# Nanobody variants against a carrier domain-containing protein

The target is a carrier domain-containing protein: MATKTEQLRAWLTGLHQEPVTVDDETDLIESGLVTSLQFVQMVMEIERIHGTKLEPGVITIEKMRTVKAIEEAVFQPQPEAV

The starting nanobody, numbered sequentially along its chain, is: QLQLQESGPGLVKPSETLSLTCTVSGGSISSGLVLWGWIRQPPGKGLEWIGHILLNEYTEYEPSLENRVTISVDTSKNQFSLKLSSVTAADTAVYYCAREDLRVGDYHRGQGTLVTVSS

Structure prediction before any mutation:
Amino acid sequence: MATKTEQLRAWLTGLHQEPVTVDDETDLIESGLVTSLQFVQMVMEIERIHGTKLEPGVITIEKMRTVKAIEEAVFQPQPEAV
Amino acid sequence: QLQLQESGPGLVKPSETLSLTCTVSGGSISSGLVLWGWIRQPPGKGLEWIGHILLNEYTEYEPSLENRVTISVDTSKNQFSLKLSSVTAADTAVYYCAREDLRVGDYHRGQGTLVTVSS
């Protein structure tokens, strides 16, 4: 019943022993919520949640920096310009 | 075939900056979700992680070295580099560059280059 975004947020919260709030615009990198190694693990978890491998052009710091950016790039993508 | 090769001076004076370059061949340094890193092995000791860079910009370093280390990428030359400032004899080691792809479990390491810190 959890949405893909809710599953990702639960995974991110589970990386920490203390209660942490991960809202849609929390900068996962500058906040220190995700280390570089955990960033790789997060991409793998996003693929598991989504059910497919991500295209290389989606895997960028900009597109993976926030839960909102990930949702827009992966879980609820906009049609790309032709 | 993917290969990594370290280059740089083998002798560095105390208090100066150790500078090494890793040249990548048989593959692109910009290809995918890959950790480009540096490790070292001091004489008679085990391997020590120095740090790595992800997606050409996201760096992470060993906490005890963090104030002295910089890792950077030059995509136009297909190279990445290590700078370690304010060196002492304790920084004498064989230095290796490495590529790790955690998604497929690939690991590649250069042959290593000895850097001696001595006056």

Every structure and binding effect described here is computed rather than measured.

1. Before I put E60G with R103D on the order sheet, tell me: does the pair hurt binding? Yes, predicted binding suffers. In the binder's CDR2, Glu60 hydrogen-bonds to the side chain and backbone of target Ser36, and glycine loses those bonds. In CDR3, Arg103 rests on target Met44 and pairs with Glu47, whereas aspartate pairs with target Lys53 but faces Glu47's like charge. Either swap could be responsible. The starting design remains the template, our best so far.

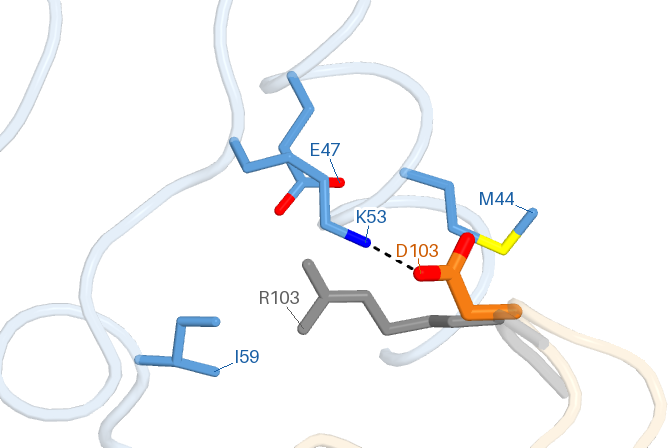
R103D with target Met44, Glu47 and Lys53; the old side chain is gray, the new one orange and target residues blue. Each close-up shows one of several predicted models, with close polar atoms joined by dashes; the text counts only contacts that most of the models share.

2. Does the L55G candidate gain or lose affinity? It loses a great deal of predicted affinity. Leu55 in CDR2 lies against target Phe39, Thr60 and Ile61, and with glycine there the nanobody cannot be placed reliably. Removing the side chain probably empties a hydrophobic contact and loosens the loop.

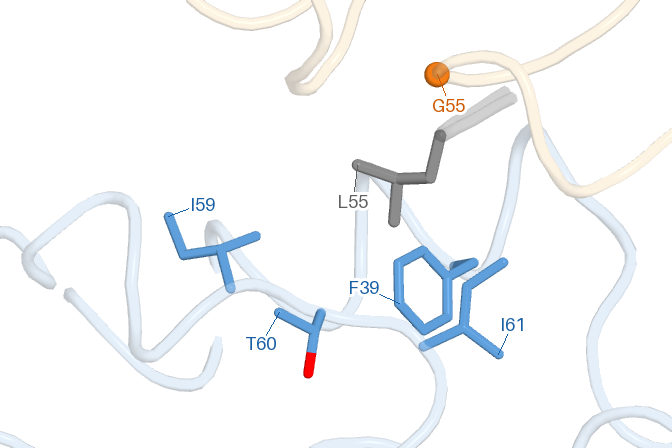
L55G beside target Phe39, Ile59, Thr60 and Ile61.

3. Does Y58H weaken binding? No, predicted binding looks about the same. Tyr58 in CDR2 touches target Ile29, Thr35, Ser36, Phe39 and Ile61 and hydrogen-bonds to the backbone of Val34 and Ser36. Histidine reaches only Ile29 and Ser36, while binder His52 settles against Ser36. The contacts do not explain why so much is lost so cheaply. The template keeps tyrosine.

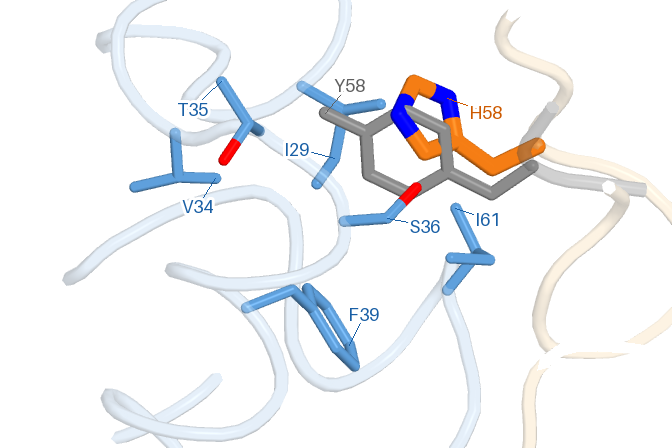
Y58H among target Ile29, Val34, Thr35, Ser36, Phe39 and Ile61.

4. Do L33D and L102V together improve complementarity? No, modelled binding worsens sharply, and no dependable pose emerges. In the template, Leu33 of CDR1 covers target Phe39, Val40 and Val43, and Leu102 of CDR3 meets Val40. Burying aspartate against this greasy helix is probably costly, though its effect cannot be separated from that of the shorter valine.

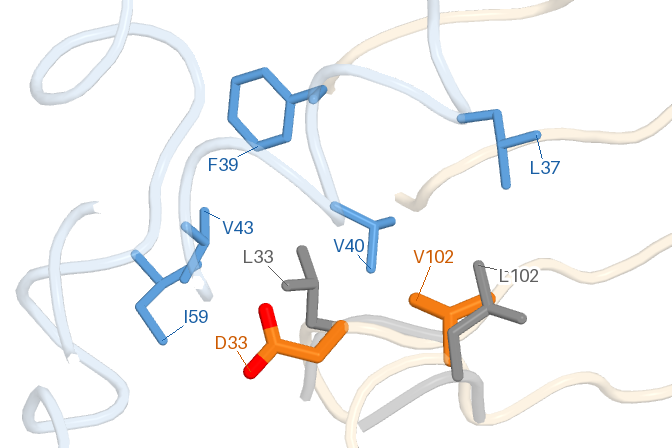
L33D and L102V, laid onto the template's pose, with target Leu37, Phe39, Val40 and Val43.

5. Suppose I order L54K with R103N: does that hurt binding? Yes, predicted binding suffers badly, and the candidate's placement is uncertain. Leu54 in CDR2 sits on target Ser36, Phe39 and Val40, a largely nonpolar patch that should suit lysine poorly. Asparagine, meanwhile, lacks the reach and charge that Arg103 offers target Met44 and Glu47. Both swaps may contribute.

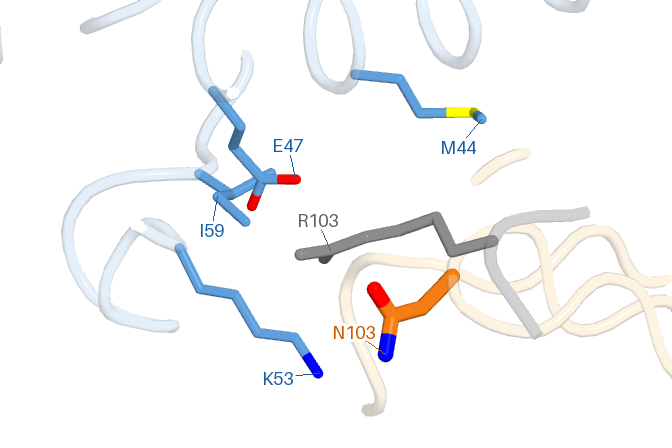
R103N, laid onto the template's pose, with target Met44, Glu47 and Lys53.

6. Tell me, does R103I alone gain or lose affinity? It is predicted to lose heavily, leaving no trustworthy pose. Isoleucine removes the binder's positive charge near target Lys53, but it cannot form arginine's salt bridge to Glu47, and its short, branched shape may miss Met44. Hydrophobicity alone seems insufficient here.

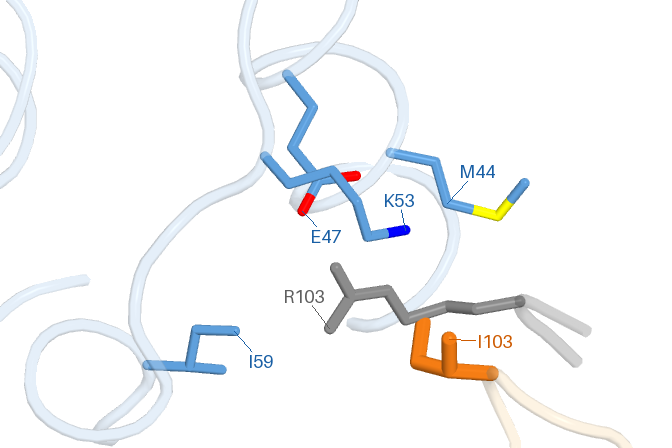
R103I near target Met44, Glu47, Lys53 and Ile59.

7. Does L55W weaken binding? Yes, computed binding falls steeply. The binder's leucine fits against target Phe39, Thr60 and Ile61, whereas the tryptophan candidate finds no convincing position. Since glycine also fares badly, this site appears to need a hydrophobic side chain of moderate size.

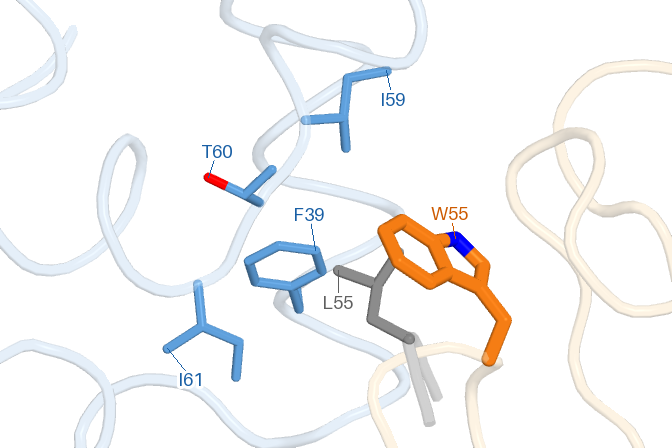
L55W with target Phe39, Ile59, Thr60 and Ile61.

8. Does E60P improve the fit to the target? No, predicted binding worsens. Proline still lies against target Ser36, but cannot accept the hydrogen bonds that binder Glu60 does. Touching this serine is apparently no substitute for bonding to it, and proline may also strain the binder's backbone.

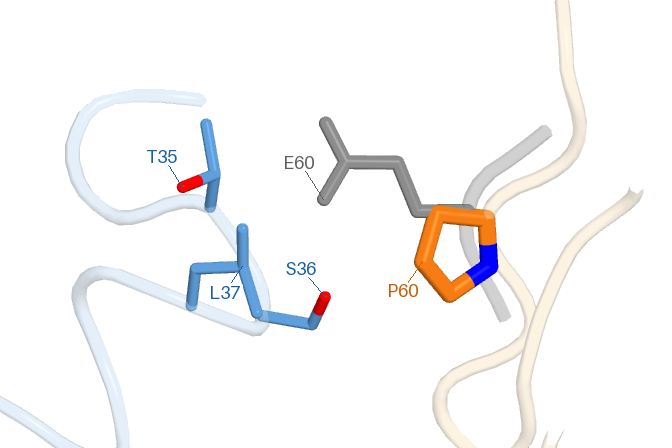
E60P next to target Thr35, Ser36 and Leu37.

9. Before L35F goes on the order sheet, does it hurt binding? No, it is actually predicted to help. Leu35 in CDR1 only grazes target Leu37, while phenylalanine presses on Ser36 and Val40, plausibly filling a gap beside the helix. The gain comes even though binder Leu54 leaves Ser36, Leu102 leaves Val40, and Arg103 loses its salt bridge to Glu47. This candidate becomes the template.

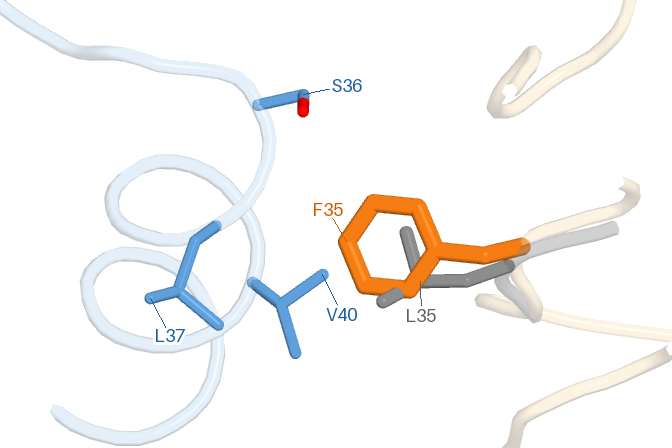
L35F beside target Ser36, Leu37 and Val40.

10. Does the candidate with S31E and L102P gain or lose affinity? It gains predicted affinity, and both swaps enter the template. Position 31 in CDR1 makes no lasting target contact with either residue. Binder Leu102 now touches target Leu37, and proline reaches Val40 as well. Nearby, binder Phe35 adds Leu37, Arg103 adds Val40, and Leu33 trades Phe39 for Ile59. Proline may seat CDR3 more snugly, but neither swap is tested alone.

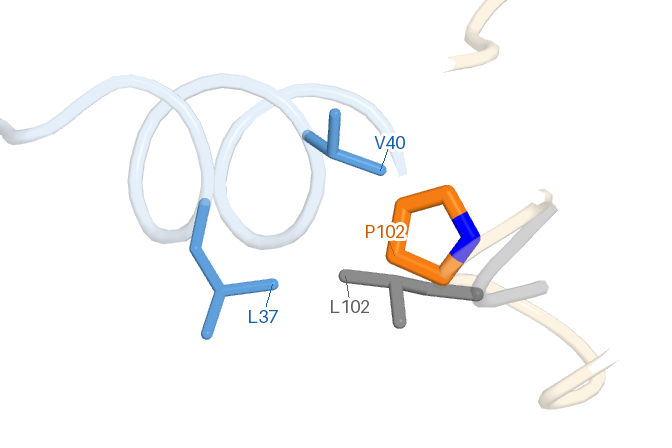
L102P with target Leu37 and Val40.

11. Does L33I weaken binding? Yes, in the prediction it does. Both side chains at this CDR1 position meet target Val40, Val43 and Ile59, so the contacts offer no explanation. Perhaps branching closer to the backbone makes isoleucine a poorer shape for the same surface.

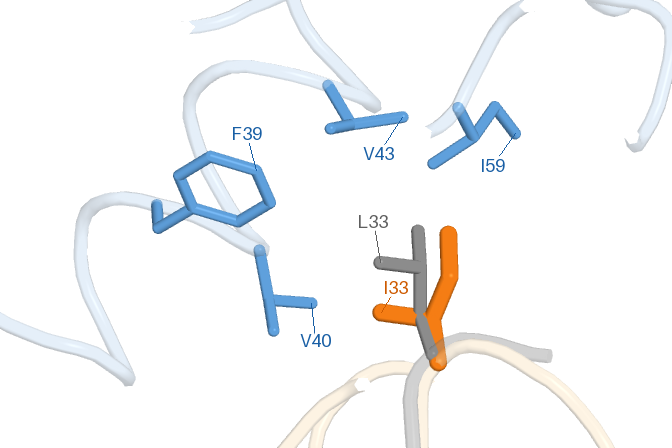
L33I near target Phe39, Val40, Val43 and Ile59.

12. Does E60L make the interface more complementary? No, modelled binding worsens. Leucine gives up the hydrogen bonds to target Ser36 and scarcely reaches it. Binder His52 and Leu54 close in on Ser36, and Leu33 regains target Phe39, without making up the difference. As with proline, the missing polar bonds are the likely cause.

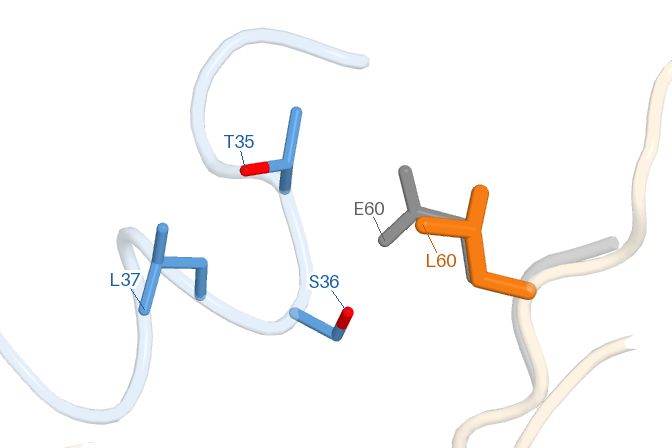
E60L beside target Thr35, Ser36 and Leu37.

13. If I order Y58M, should I expect binding to suffer? No, predicted binding improves, and methionine joins the template. It loses tyrosine's hydrogen bonds to the target backbone but keeps contact with Ile29, Thr35, Ser36, Phe39 and Ile61. Binder Leu33 recovers Phe39, and His52 and Leu54 nestle against Ser36, while Glu60 packs less closely but stays bonded. A flexible, nonpolar chain may let its neighbors settle. Histidine's result likewise suggests that tyrosine's bonds are dispensable.

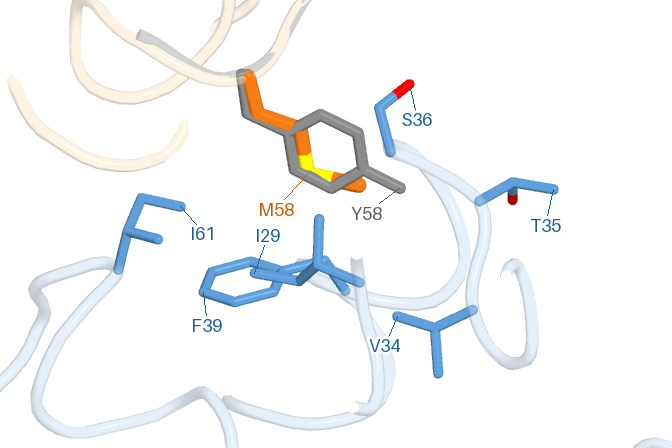
Y58M among target Ile29, Thr35, Ser36, Phe39 and Ile61.

14. Tell me, does combining F35L with E57R gain or lose affinity? The computed loss is large. Binder Phe35 covers target Ser36, Leu37 and Val40, while leucine merely brushes the latter two. Glu57 in CDR2 touches target Ile61 and forms a salt bridge with Arg65, and arginine replaces these with a like-charge encounter. Binder His52 and Glu60 also loosen their hold on Ser36, and Leu55 leaves target Thr60. Lost packing and repulsion probably both matter.

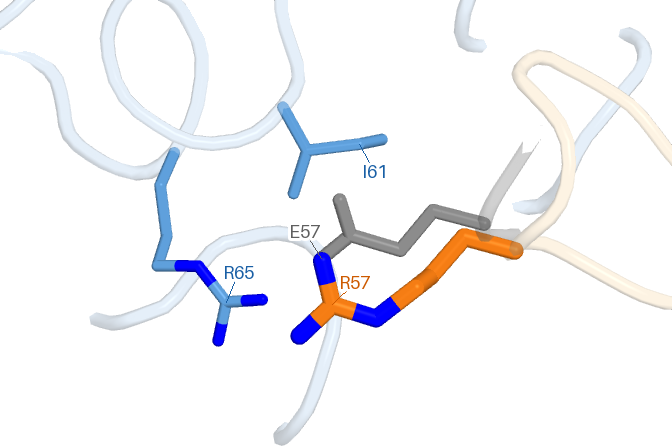
E57R with target Ile61 and Arg65.

15. Does R103Y weaken binding? Yes, predicted binding is far weaker. Binder Arg103 stretches across target Val40 and Met44, and tyrosine retains only Met44. This template already lacks the salt bridge to target Glu47, so arginine's value may lie partly in its long, flexible chain.

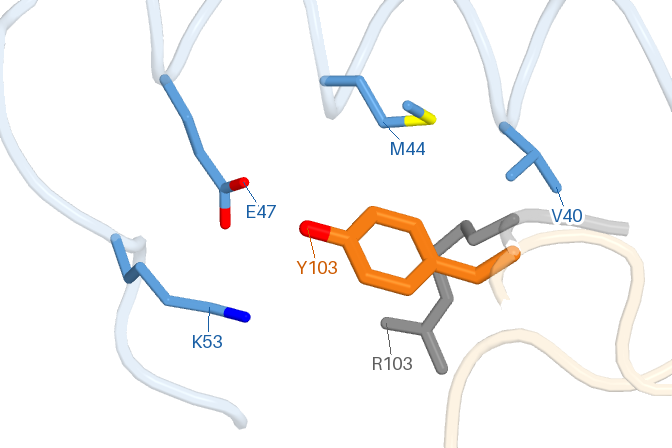
R103Y near target Val40, Met44, Glu47 and Lys53.

16. Does L33F improve complementarity with the target? No, modelled binding becomes much worse. Binder Leu33 contacts target Phe39, Val40, Val43 and Ile59, and phenylalanine, although larger, loses Phe39. Taken with the isoleucine result, this suggests that the patch selects for leucine's shape as well as its greasiness.

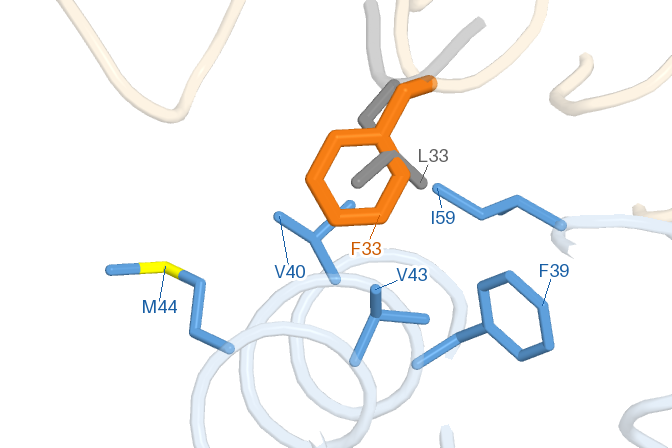
L33F beside target Phe39, Val40, Val43 and Ile59.

17. Before I add F35I to the order sheet, does it hurt binding? Yes, predicted binding suffers greatly. Isoleucine keeps target Ser36 but loses Leu37 and Val40, which the binder's phenylalanine reaches. Like leucine, it seems too small to span the gap, and the template keeps Phe35.

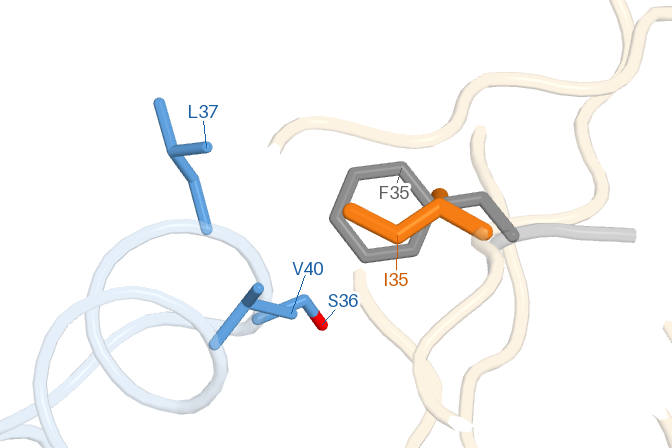
F35I with target Ser36, Leu37 and Val40.

The best design is candidate 13, which carries S31E, L35F, Y58M and L102P and has a confidently modelled interface, with far better predicted binding than the start: QLQLQESGPGLVKPSETLSLTCTVSGGSISEGLVFWGWIRQPPGKGLEWIGHILLNEMTEYEPSLENRVTISVDTSKNQFSLKLSSVTAADTAVYYCAREDPRVGDYHRGQGTLVTVSS

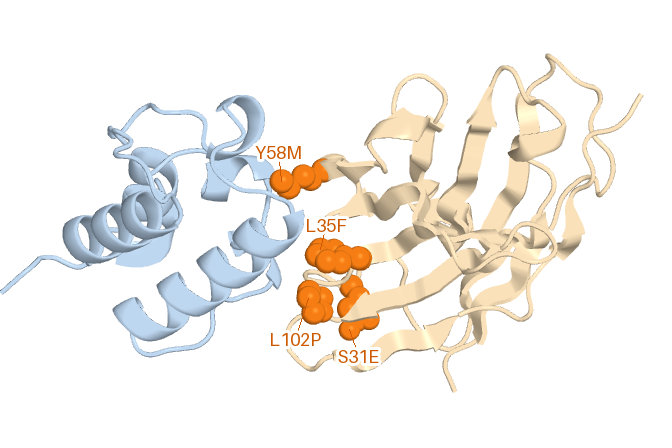
The final complex, with the target pale blue, the binder pale orange and side chains that differ from the start as orange spheres.

So what does this target want from a binder? The predictions favor closely fitted hydrophobic side chains over its helical Leu37, Phe39, Val40 and Val43 and the neighboring Ile59 and Ile61. On the binder, that means leucine at 33 and 55, phenylalanine at 35 and flexible methionine at 58. Leu54 and Pro102 complete this surface, though their evidence comes from paired swaps. Around it, the predictions favor Glu60 bonding to target Ser36 alongside binder His52, a long Arg103 across target Val40 and Met44, and probably an acidic residue at 57 facing target Arg65.

They disfavor removing or greatly enlarging the side chain at binder position 55, reshaping Leu33, shrinking Phe35, replacing Arg103 and giving up the hydrogen bonds of Glu60. Less certainly, they also argue against charge at 33 or 54 and a positive residue at 57.